# A minibinder against a Chitinophagaceae Dabb family protein

## The starting interface

The starting design is a 64-residue minibinder with two helices, an aspartate-rich loop between them and a C-terminal tail. It lies along a mostly helical face of the target, a Dabb family protein from Chitinophagaceae (possibly a single domain of it). All structures and binding effects here come from computation, not from measurement.

Target sequence: MKKTAYIFSLFASIVFANNLSAQTGSPLHLLRHIVIITFKTDSSGDSIKALDDTYTALSKSSLVKDFELGVNVSARDTALVKHVYVTTFASKDDMKGYSKNPEYARLFKLSLPIADDVTVVDYWVNK

Starting binder: MTKEELAALEKELVAEFASILAEYNKAIANDDDDDDDDAWFSIIDRLERVSKKIFKAGPKPVVD

A model of the two together, with the target as the first chain:
């Protein structure tokens, strides 16, 4: 009964989430955006830092609820450097607005010469 | 069809990246409000996909 109502509501949100963005203040609907970048062996520390600094600058946007930068400590897959960027949004509309920041496009430009692989994971977090 | 063809492919992919980035910039310049979310995220998805192809077209890191 309550679960059936939630399923219907979630389906409506998925179909046109932009129309339901007025509900973005709910703490129960956080969007976690994870980017995992494995860097090429010849990538300079300065180039990697420039990318990290750009992510950090973007994280100061009022649209970002939380940001965490991780440096992988598991070196099982060779000596490749791997960073994890975890950005949390209150809604998909907030993630859309974040992606329209001019500095967001800079992430793609900075990663092109230095990334060996990029994995992106998005998921909803209940609180 | 190895080195020369891989270099040509990378050059093509970089040109495709630049074209999609131009679409990104045009969409921002024309954005009055909330345009179609599907169209916007399609641009982002295409930018991500071409970037991944560029990563794979370049030389693999040498592992010692």
């Amino acid at each position: 009964m309550k679960k059936t109502a939630y399923i219907f509501s979630l389906f409506a949100s998925i179909v046109f989430a932009n129309n339901l963005s007025a509900q973005t203040g709910s703490p129960l609907h956080l969007l976690r955006h994870i980017v995992i970048i494995t860097f090429k062996t010849d990538s300079s520390g300065d180039s990697i830092k420039a990318l990290d600094d750009t992510y950090t600058a973007l994280s100061k946007s009022s649209l970002v609820k939380d940001f965490e930068l991780g440096v992988n400590v598991s070196a099982r897959d060779t000596a490749l450097v791997k960073h994890v960027y975890v950005t949390t949004f209150a809604s998909k509309d907030d993630m859309k607005g974040y992606s329209k920041n001019p500095e967001y496009a800079r992430l793609f430009k900075l990663s092109l010469p230095i990334a060996d692989d990029v994995t992106v994971v998005d998921y909803w977090v209940n609180k | 069809m190895t080195k020369e063809e891989l270099a040509a492919l990378e050059k093509e992919l970089v040109a495709e990246f630049a074209s999609i980035l131009a679409e990104y910039n045009k969409a921002i310049a024309n954005d009055d409000d909330d345009d179609d979310d599907d169209a916007w995220f399609s641009i982002i998805d295409r930018l991500e996909r071409v970037s991944k192809k560029i990563f794979k077209a370049g030389p693999k890191p040498v592992v010692d």

Binder Phe17, Leu21, Leu47, Glu48, Ile54 and Phe55 gather around target Phe108, Lys109 and Leu112. Binder Tyr24 hydrogen-bonds to the target backbone, while Trp40 and Phe41 rest against the helix bearing target Lys96. Binder Asp35 and Asp37 form salt bridges with that helix's lysines.

Each candidate is built on, and compared with, the best design so far, called the template. Edits always refer to the binder.

## The two helices and the acidic loop

F17L+F41M+E48R changes Phe17, which touches target Phe108, Lys109 and Leu112; Phe41, which touches target Lys92, Met95 and Lys96; and Glu48, which lies against target Phe108. The candidate scores far below the template. No reliable pose emerges. Removing two aromatic rings may cost too much buried surface, though the charge reversal could also contribute.

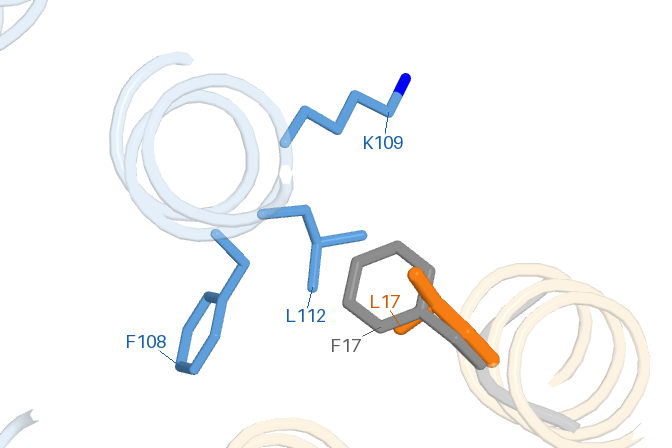
F17L overlaid on the template's pose near target Phe108, Lys109 and Leu112, with the old side chain gray, the new one orange and target residues blue. Only one of the repeated predictions is pictured each time, with dashes for its possible hydrogen bonds; the description keeps to bonds found in a majority of the models.

D31Y+E48D replaces Asp31, a loop residue without a lasting target contact, and shortens Glu48 beside target Phe108. The predicted effect is strongly negative, and the binder's placement becomes uncertain. Aspartate may bring its charge too near the target ring, but the tyrosine's part is unknown.

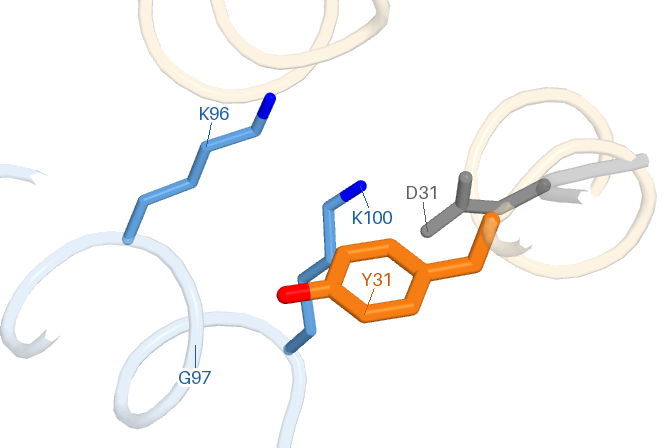
D31Y overlaid on the template's pose, with target Lys96, Gly97 and Lys100.

In Y24M+S51I, the original Tyr24 hydrogen-bonds to the backbone of target Ser99 and Asn101 and lies against Tyr104 and Ala105, while Ser51 only grazes target Phe108 and Leu112. The pair is computed to be unfavorable. Met24 keeps the packing and Ile51 settles against target Phe108, but the hydrogen bonds disappear. The extra nonpolar contact probably cannot make up for the missing hydroxyl.

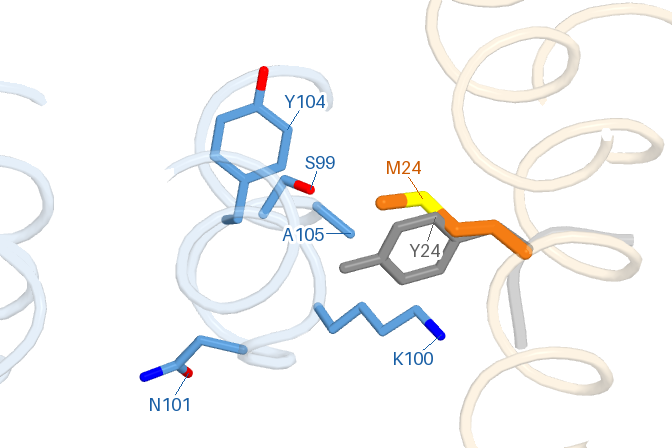
Y24M beside target Ser99, Lys100, Asn101, Tyr104 and Ala105.

D37E+L47V+K52H alters Asp37, which pairs with target Lys96 close to the like-charged Asp93; Leu47, which contacts target Phe108; and Lys52, which skims target Val118. The combination is predicted to destabilize the complex severely and yields no dependable pose. Valine is shorter than leucine and less suited to a helix, which is one possible cause.

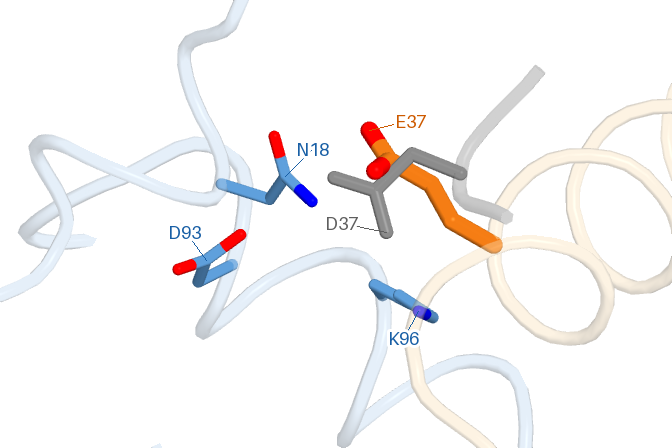
D37E overlaid on the template's pose, with target Asn18, Asp93 and Lys96.

F41W+L47M enlarges the ring that meets target Lys92, Met95 and Lys96, and exchanges the leucine on target Phe108. This candidate scores above the template and replaces it. Trp41 covers target Met95, Lys96 and Ser99, no longer touching Lys92, and Met47 stays on Phe108. A broad indole plausibly suits the long nonpolar stretches of methionine and lysine, although the two edits are not separated here.

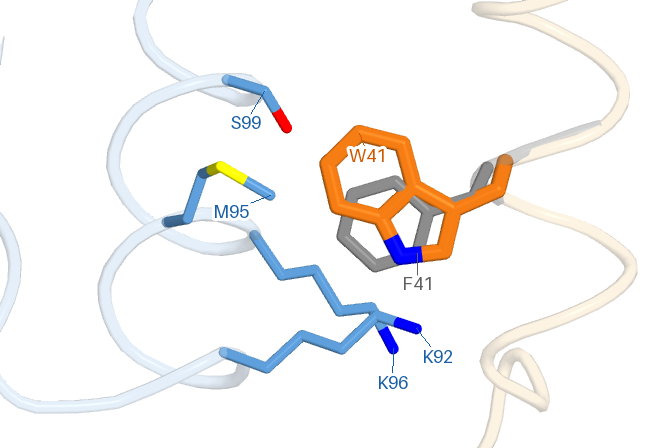
F41W against target Lys92, Met95, Lys96 and Ser99.

## Helix 1 and the backbone at target Ser99 and Asn101

Y24V+P61W removes the tyrosine that bonds to this backbone and touches target Ala105, along with a tail proline that has no persistent contact. The pair is predicted to be highly damaging. The binder finds no convincing position, perhaps because valine has neither the reach nor the hydroxyl of tyrosine.

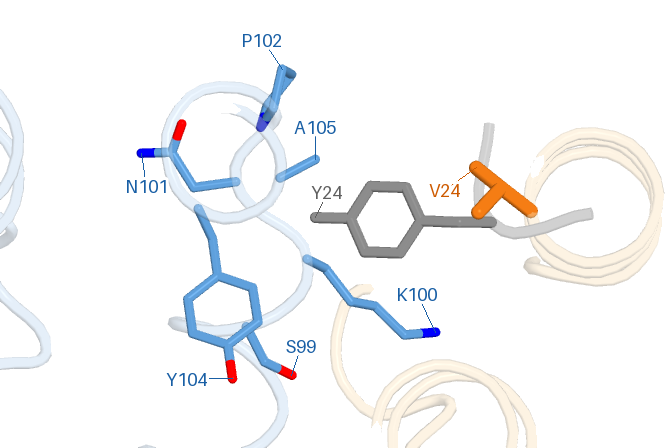
Y24V overlaid on the template's pose, with target Ser99 through Pro102, Tyr104 and Ala105.

L21A+Y24I trims Leu21, which rests on target Lys109, and puts isoleucine in place of the hydrogen-bonding Tyr24. The predicted effect is sharply negative, with no trustworthy pose. Both side chains shrink on the same face of helix 1, which likely leaves it poorly supported.

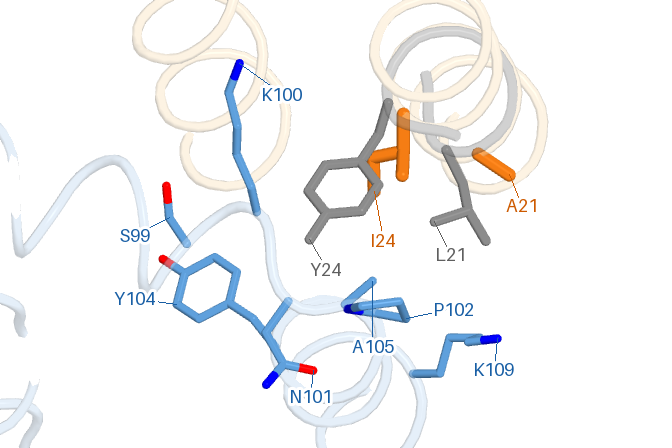
Y24I and L21A overlaid on the template's pose, with target Ser99 through Pro102, Tyr104, Ala105 and Lys109.

Y24N+W41V puts a small polar residue at the Tyr24 site and removes the indole from target Met95, Lys96 and Ser99. It scores well below the template, and its pose is unresolved. Asparagine can donate hydrogen bonds but is probably too short to reach the same backbone, while valine offers far less surface than tryptophan.

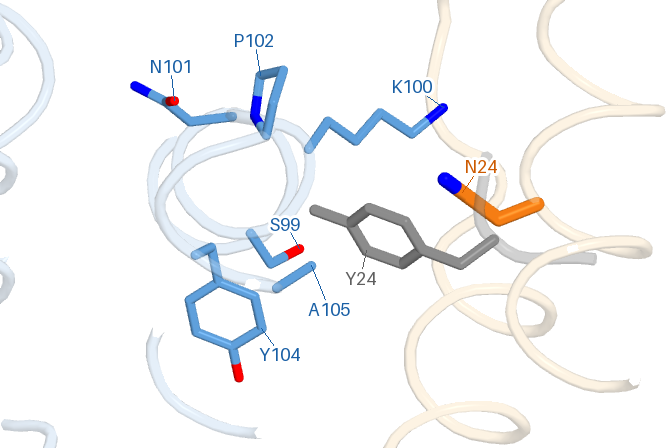
Y24N overlaid on the template's pose, with target Ser99 through Pro102, Tyr104 and Ala105.

## The patch at target Phe108 and Leu112

I28Q+D32W+E48W changes Ile28, which lies on target Lys100; Asp32, which brushes that lysine; and Glu48, on target Phe108. The result is computed to be very unfavorable. Yet Trp48 contacts target Val35, Phe108, Val118 and Val120 and hydrogen-bonds to Tyr104. Gln28 bonds to the backbone of target Lys100, Trp32 leans on that residue, and binder Lys52 pairs with target Asp117.

Meanwhile, binder Phe17 loses target Lys109 and Trp41 loses target Ser99. The added bulk may disturb the existing fit, but the contacts do not explain so large a drop.

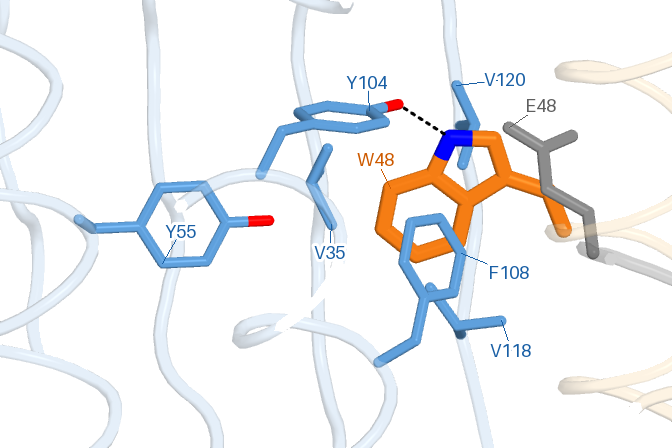
E48W among target Val35, Tyr55, Tyr104, Phe108, Val118 and Val120.

D36K+I54L reverses the charge of a loop residue with no regular target partner and reshapes Ile54, which sits on target Leu112. It is predicted to destabilize the complex greatly, and no clear pose remains. A new positive charge may be unwelcome near this lysine-rich face, or leucine may fit less well than isoleucine.

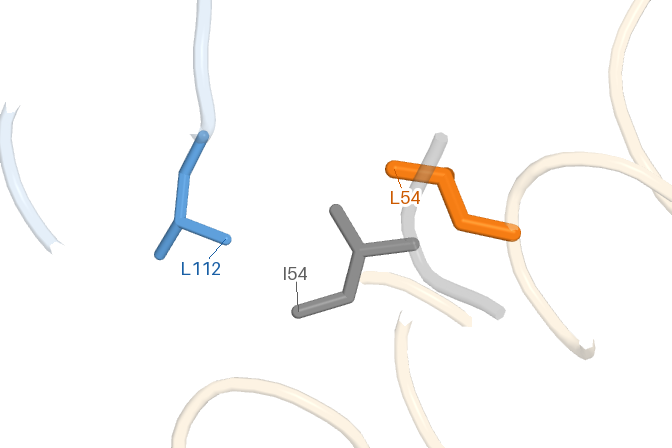
I54L overlaid on the template's pose beside target Leu112.

With F17K+D36H, the ring on target Phe108, Lys109 and Leu112 becomes a lysine, and the non-contacting Asp36 a histidine. The candidate falls far below the template and cannot be placed with confidence. Lys17 would bring a charge into a nonpolar patch next to a target lysine, a likely source of trouble.

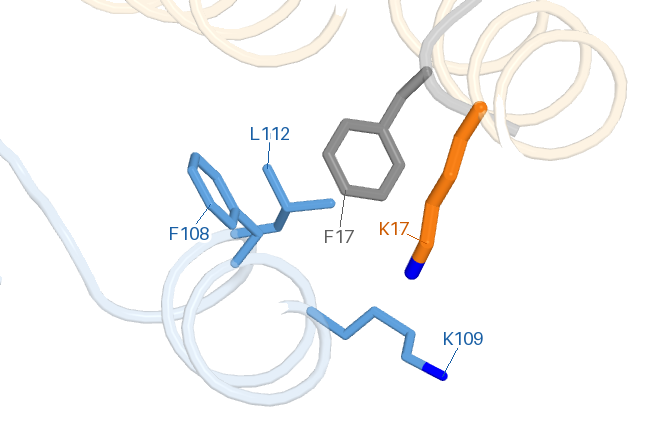
F17K overlaid on the template's pose near target Phe108, Lys109 and Leu112.

F17L+F55L swaps that same ring for leucine, and does likewise with Phe55, which spans target Leu112, Ala115, Asp116 and Val118. The predicted effect is heavily negative. The binder shifts, Leu17 hardly reaches target Leu112, and Trp41 loses target Ser99. Leu55 keeps similar neighbors, trading target Asp116 for Asp117. Hydrophobicity alone seems insufficient here, and aromatic size or shape probably matters.

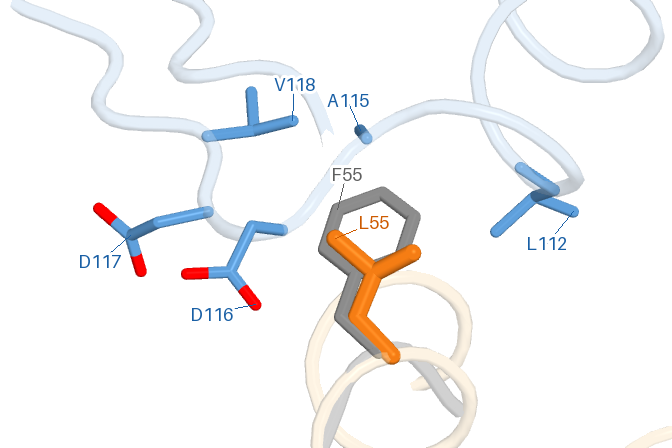
F55L with the template laid onto the new pose, near target Leu112 and Ala115 through Val118.

## The C-terminal tail and the interface rim

R49A+K60R removes Arg49, which makes no sustained target contact, and changes the tail lysine resting on target Lys40. The pair is predicted to be advantageous and becomes the template. Ala49 stays clear of the target. Arg60 forms a salt bridge with target Asp42 and touches Pro113 and Lys40, despite the latter's like charge.

Binder Ile44, Phe55 and Pro61 also gain contacts with target Tyr104, Ser111 and Leu112, respectively. A better-seated tail may explain the gain, but alanine could also help by favoring the helix and removing a positive charge.

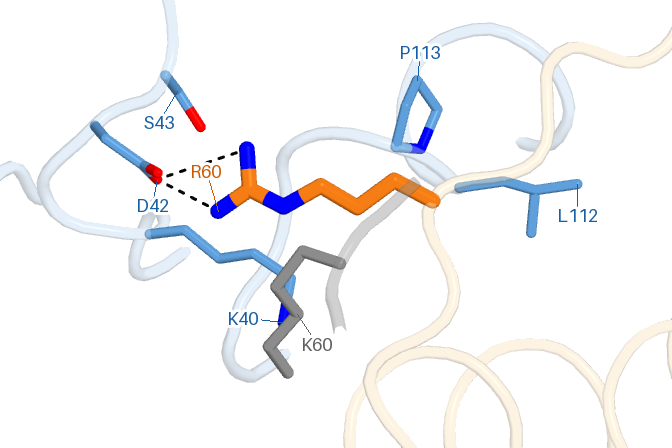
K60R with the earlier template laid onto the new pose, near target Lys40, Asp42, Ser43, Leu112 and Pro113.

D32G+D35G+S51T affects residues that only skirt the target in this template: Asp32 near Lys100, Asp35 near Lys96 and Lys100, and Ser51 near Phe108 and Leu112. It scores below the template. Thr51 now meets target Leu112, but Pro61 leaves it, and Arg60 loses target Lys40 and Asp42. The threonine may crowd the tail, or the glycines may leave the loop too flexible and less attractive to the lysines.

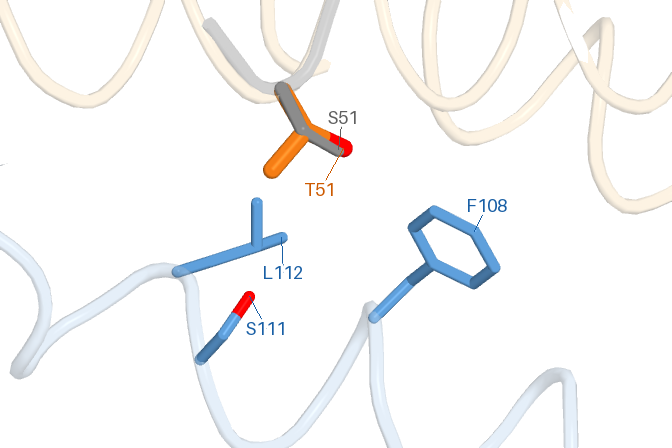
S51T with the template laid onto the new pose, near target Phe108, Ser111 and Leu112.

I54V+D64N shortens the isoleucine on target Leu112 and neutralizes the side chain of Asp64, whose backbone hydrogen-bonds to target Lys109. These edits are computed to be unfavorable. Val54 still touches target Leu112, but Asn64 has no stable partner, Phe55 loses target Ser111, and Arg60 lets go of target Lys40 and Asp42. Either edit might loosen the tail.

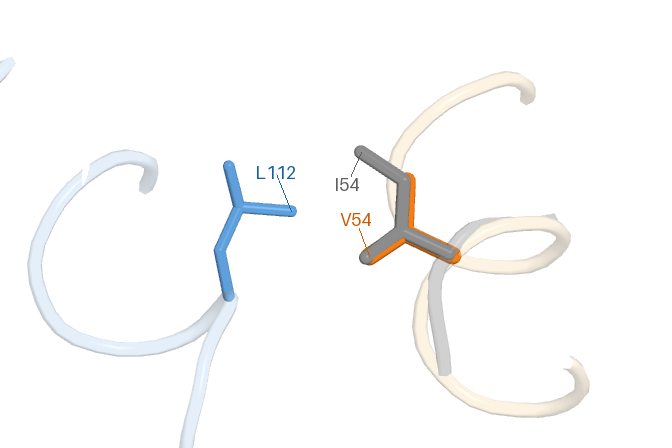
I54V beside target Leu112.

R60I+P61Y replaces the arginine engaging target Lys40, Asp42 and Pro113 and the proline on target Leu112. The predicted effect is negative. Neither new residue holds a contact, and binder Val63 also comes off target Leu112. The tail likely benefits from the salt bridge, the proline's stiffness, or both.

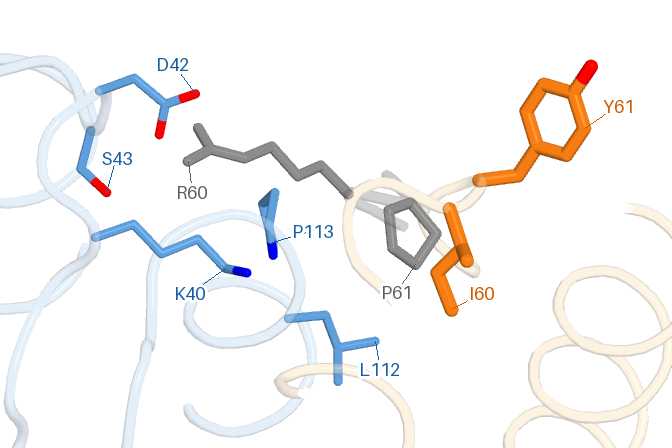
R60I and P61Y near target Lys40, Asp42, Ser43, Leu112 and Pro113.

Y24N+I28L+R60S changes the tyrosine bonded to the target backbone, the isoleucine on target Lys100 and the arginine paired with target Asp42. The combination is predicted to be severely damaging and gives no credible pose. Giving up polar anchors at two separate sites is the probable reason.

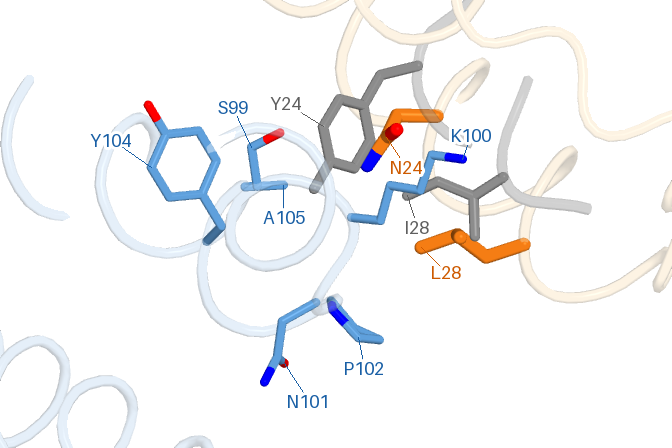
Y24N and I28L with target Ser99 through Pro102, Tyr104 and Ala105.

L6K+D32G+P59L edits Leu6, which has no steady partner on the target, and Asp32 and Pro59, which graze target Lys100 and Leu112, respectively. It is predicted to stabilize the complex and is carried forward as the template. Lys6 and Gly32 make no lasting contact, and Leu59 only brushes target Lys40 and Leu112. Binder Trp41 gains target Lys92, while Ile44 loses target Tyr104 and Phe55 loses a backbone hydrogen bond to target Lys40. These contacts do not explain the gain, which may come from within the binder.

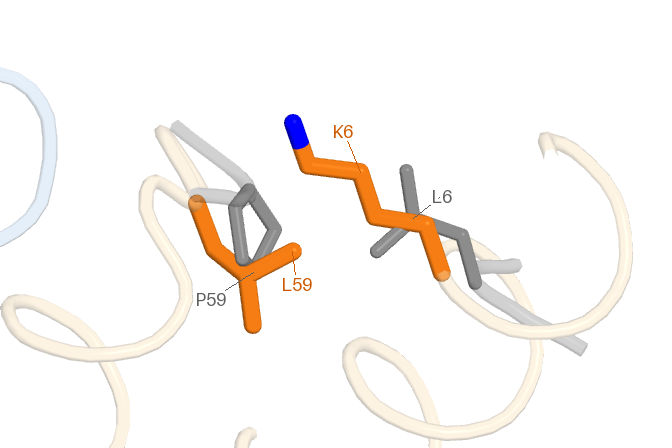
P59L and L6K, with no target residue near enough to draw.

M47L+R60K restores the original residues in place of Met47, on target Phe108, and Arg60, beside target Lys40, Asp42 and Pro113. The pair is predicted to be tolerated, scoring about level with the template, which is retained. Leu47 keeps the Phe108 contact, and Lys60 keeps the packing and salt bridge. Binder Asp31 gains target Lys100, and Trp41 loses target Lys92. Both edited positions appear to accept either residue, hinting that the earlier gains owe something to F41W and R49A.

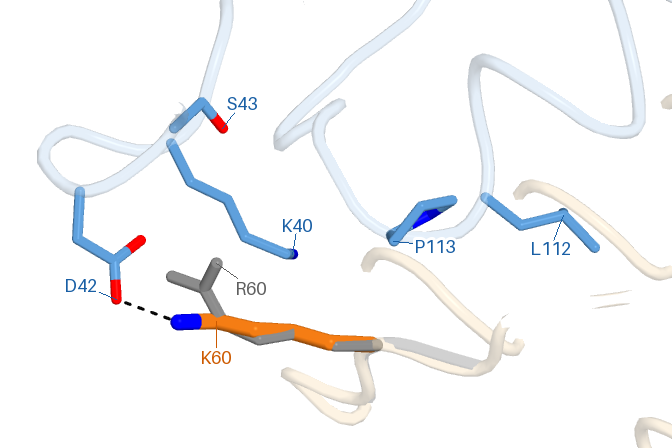
R60K near target Lys40, Asp42, Ser43, Leu112 and Pro113.

## The resulting interface

The best design carries L6K+D32G+F41W+L47M+R49A+P59L+K60R. It scores far above the starting design, and its interface is predicted with confidence.

Final binder: MTKEEKAALEKELVAEFASILAEYNKAIANDGDDDDDDAWWSIIDRMEAVSKKIFKAGLRPVVD

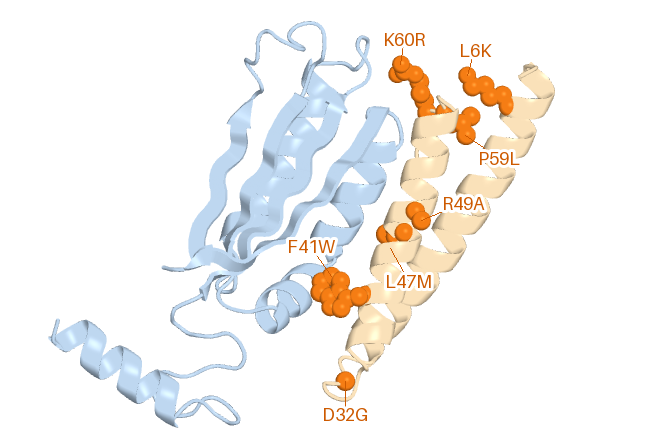
The whole final complex, with the target pale blue, the binder pale orange and side chains that differ from the start as orange spheres.

Because every candidate combines edits, preferences at single positions remain inferences. The predictions favor a nonpolar cluster around target Phe108 and Leu112: phenylalanines at binder positions 17 and 55, isoleucine at 54, and methionine or leucine at 47. Binder Tyr24 supplies a long reach and a hydroxyl for the backbone of target Ser99 and Asn101, and every candidate replacing it scores lower. Large aromatics at binder positions 40 and 41 cover the helix around target Lys96, with tryptophan at both in the best design.

At the rim, the predictions favor keeping binder Asp35 and Asp37 opposite target Lys100 and Lys96, arginine or lysine at 60 to pair with target Asp42, and Pro61 on target Leu112. They argue against shrinking the aromatic anchors, placing a charge at position 17 or stripping the tail of its contacts. Candidates that replace Glu48 or enlarge Ser51 also score lower, even when they add contacts, so new packing should not come at the expense of the existing fit.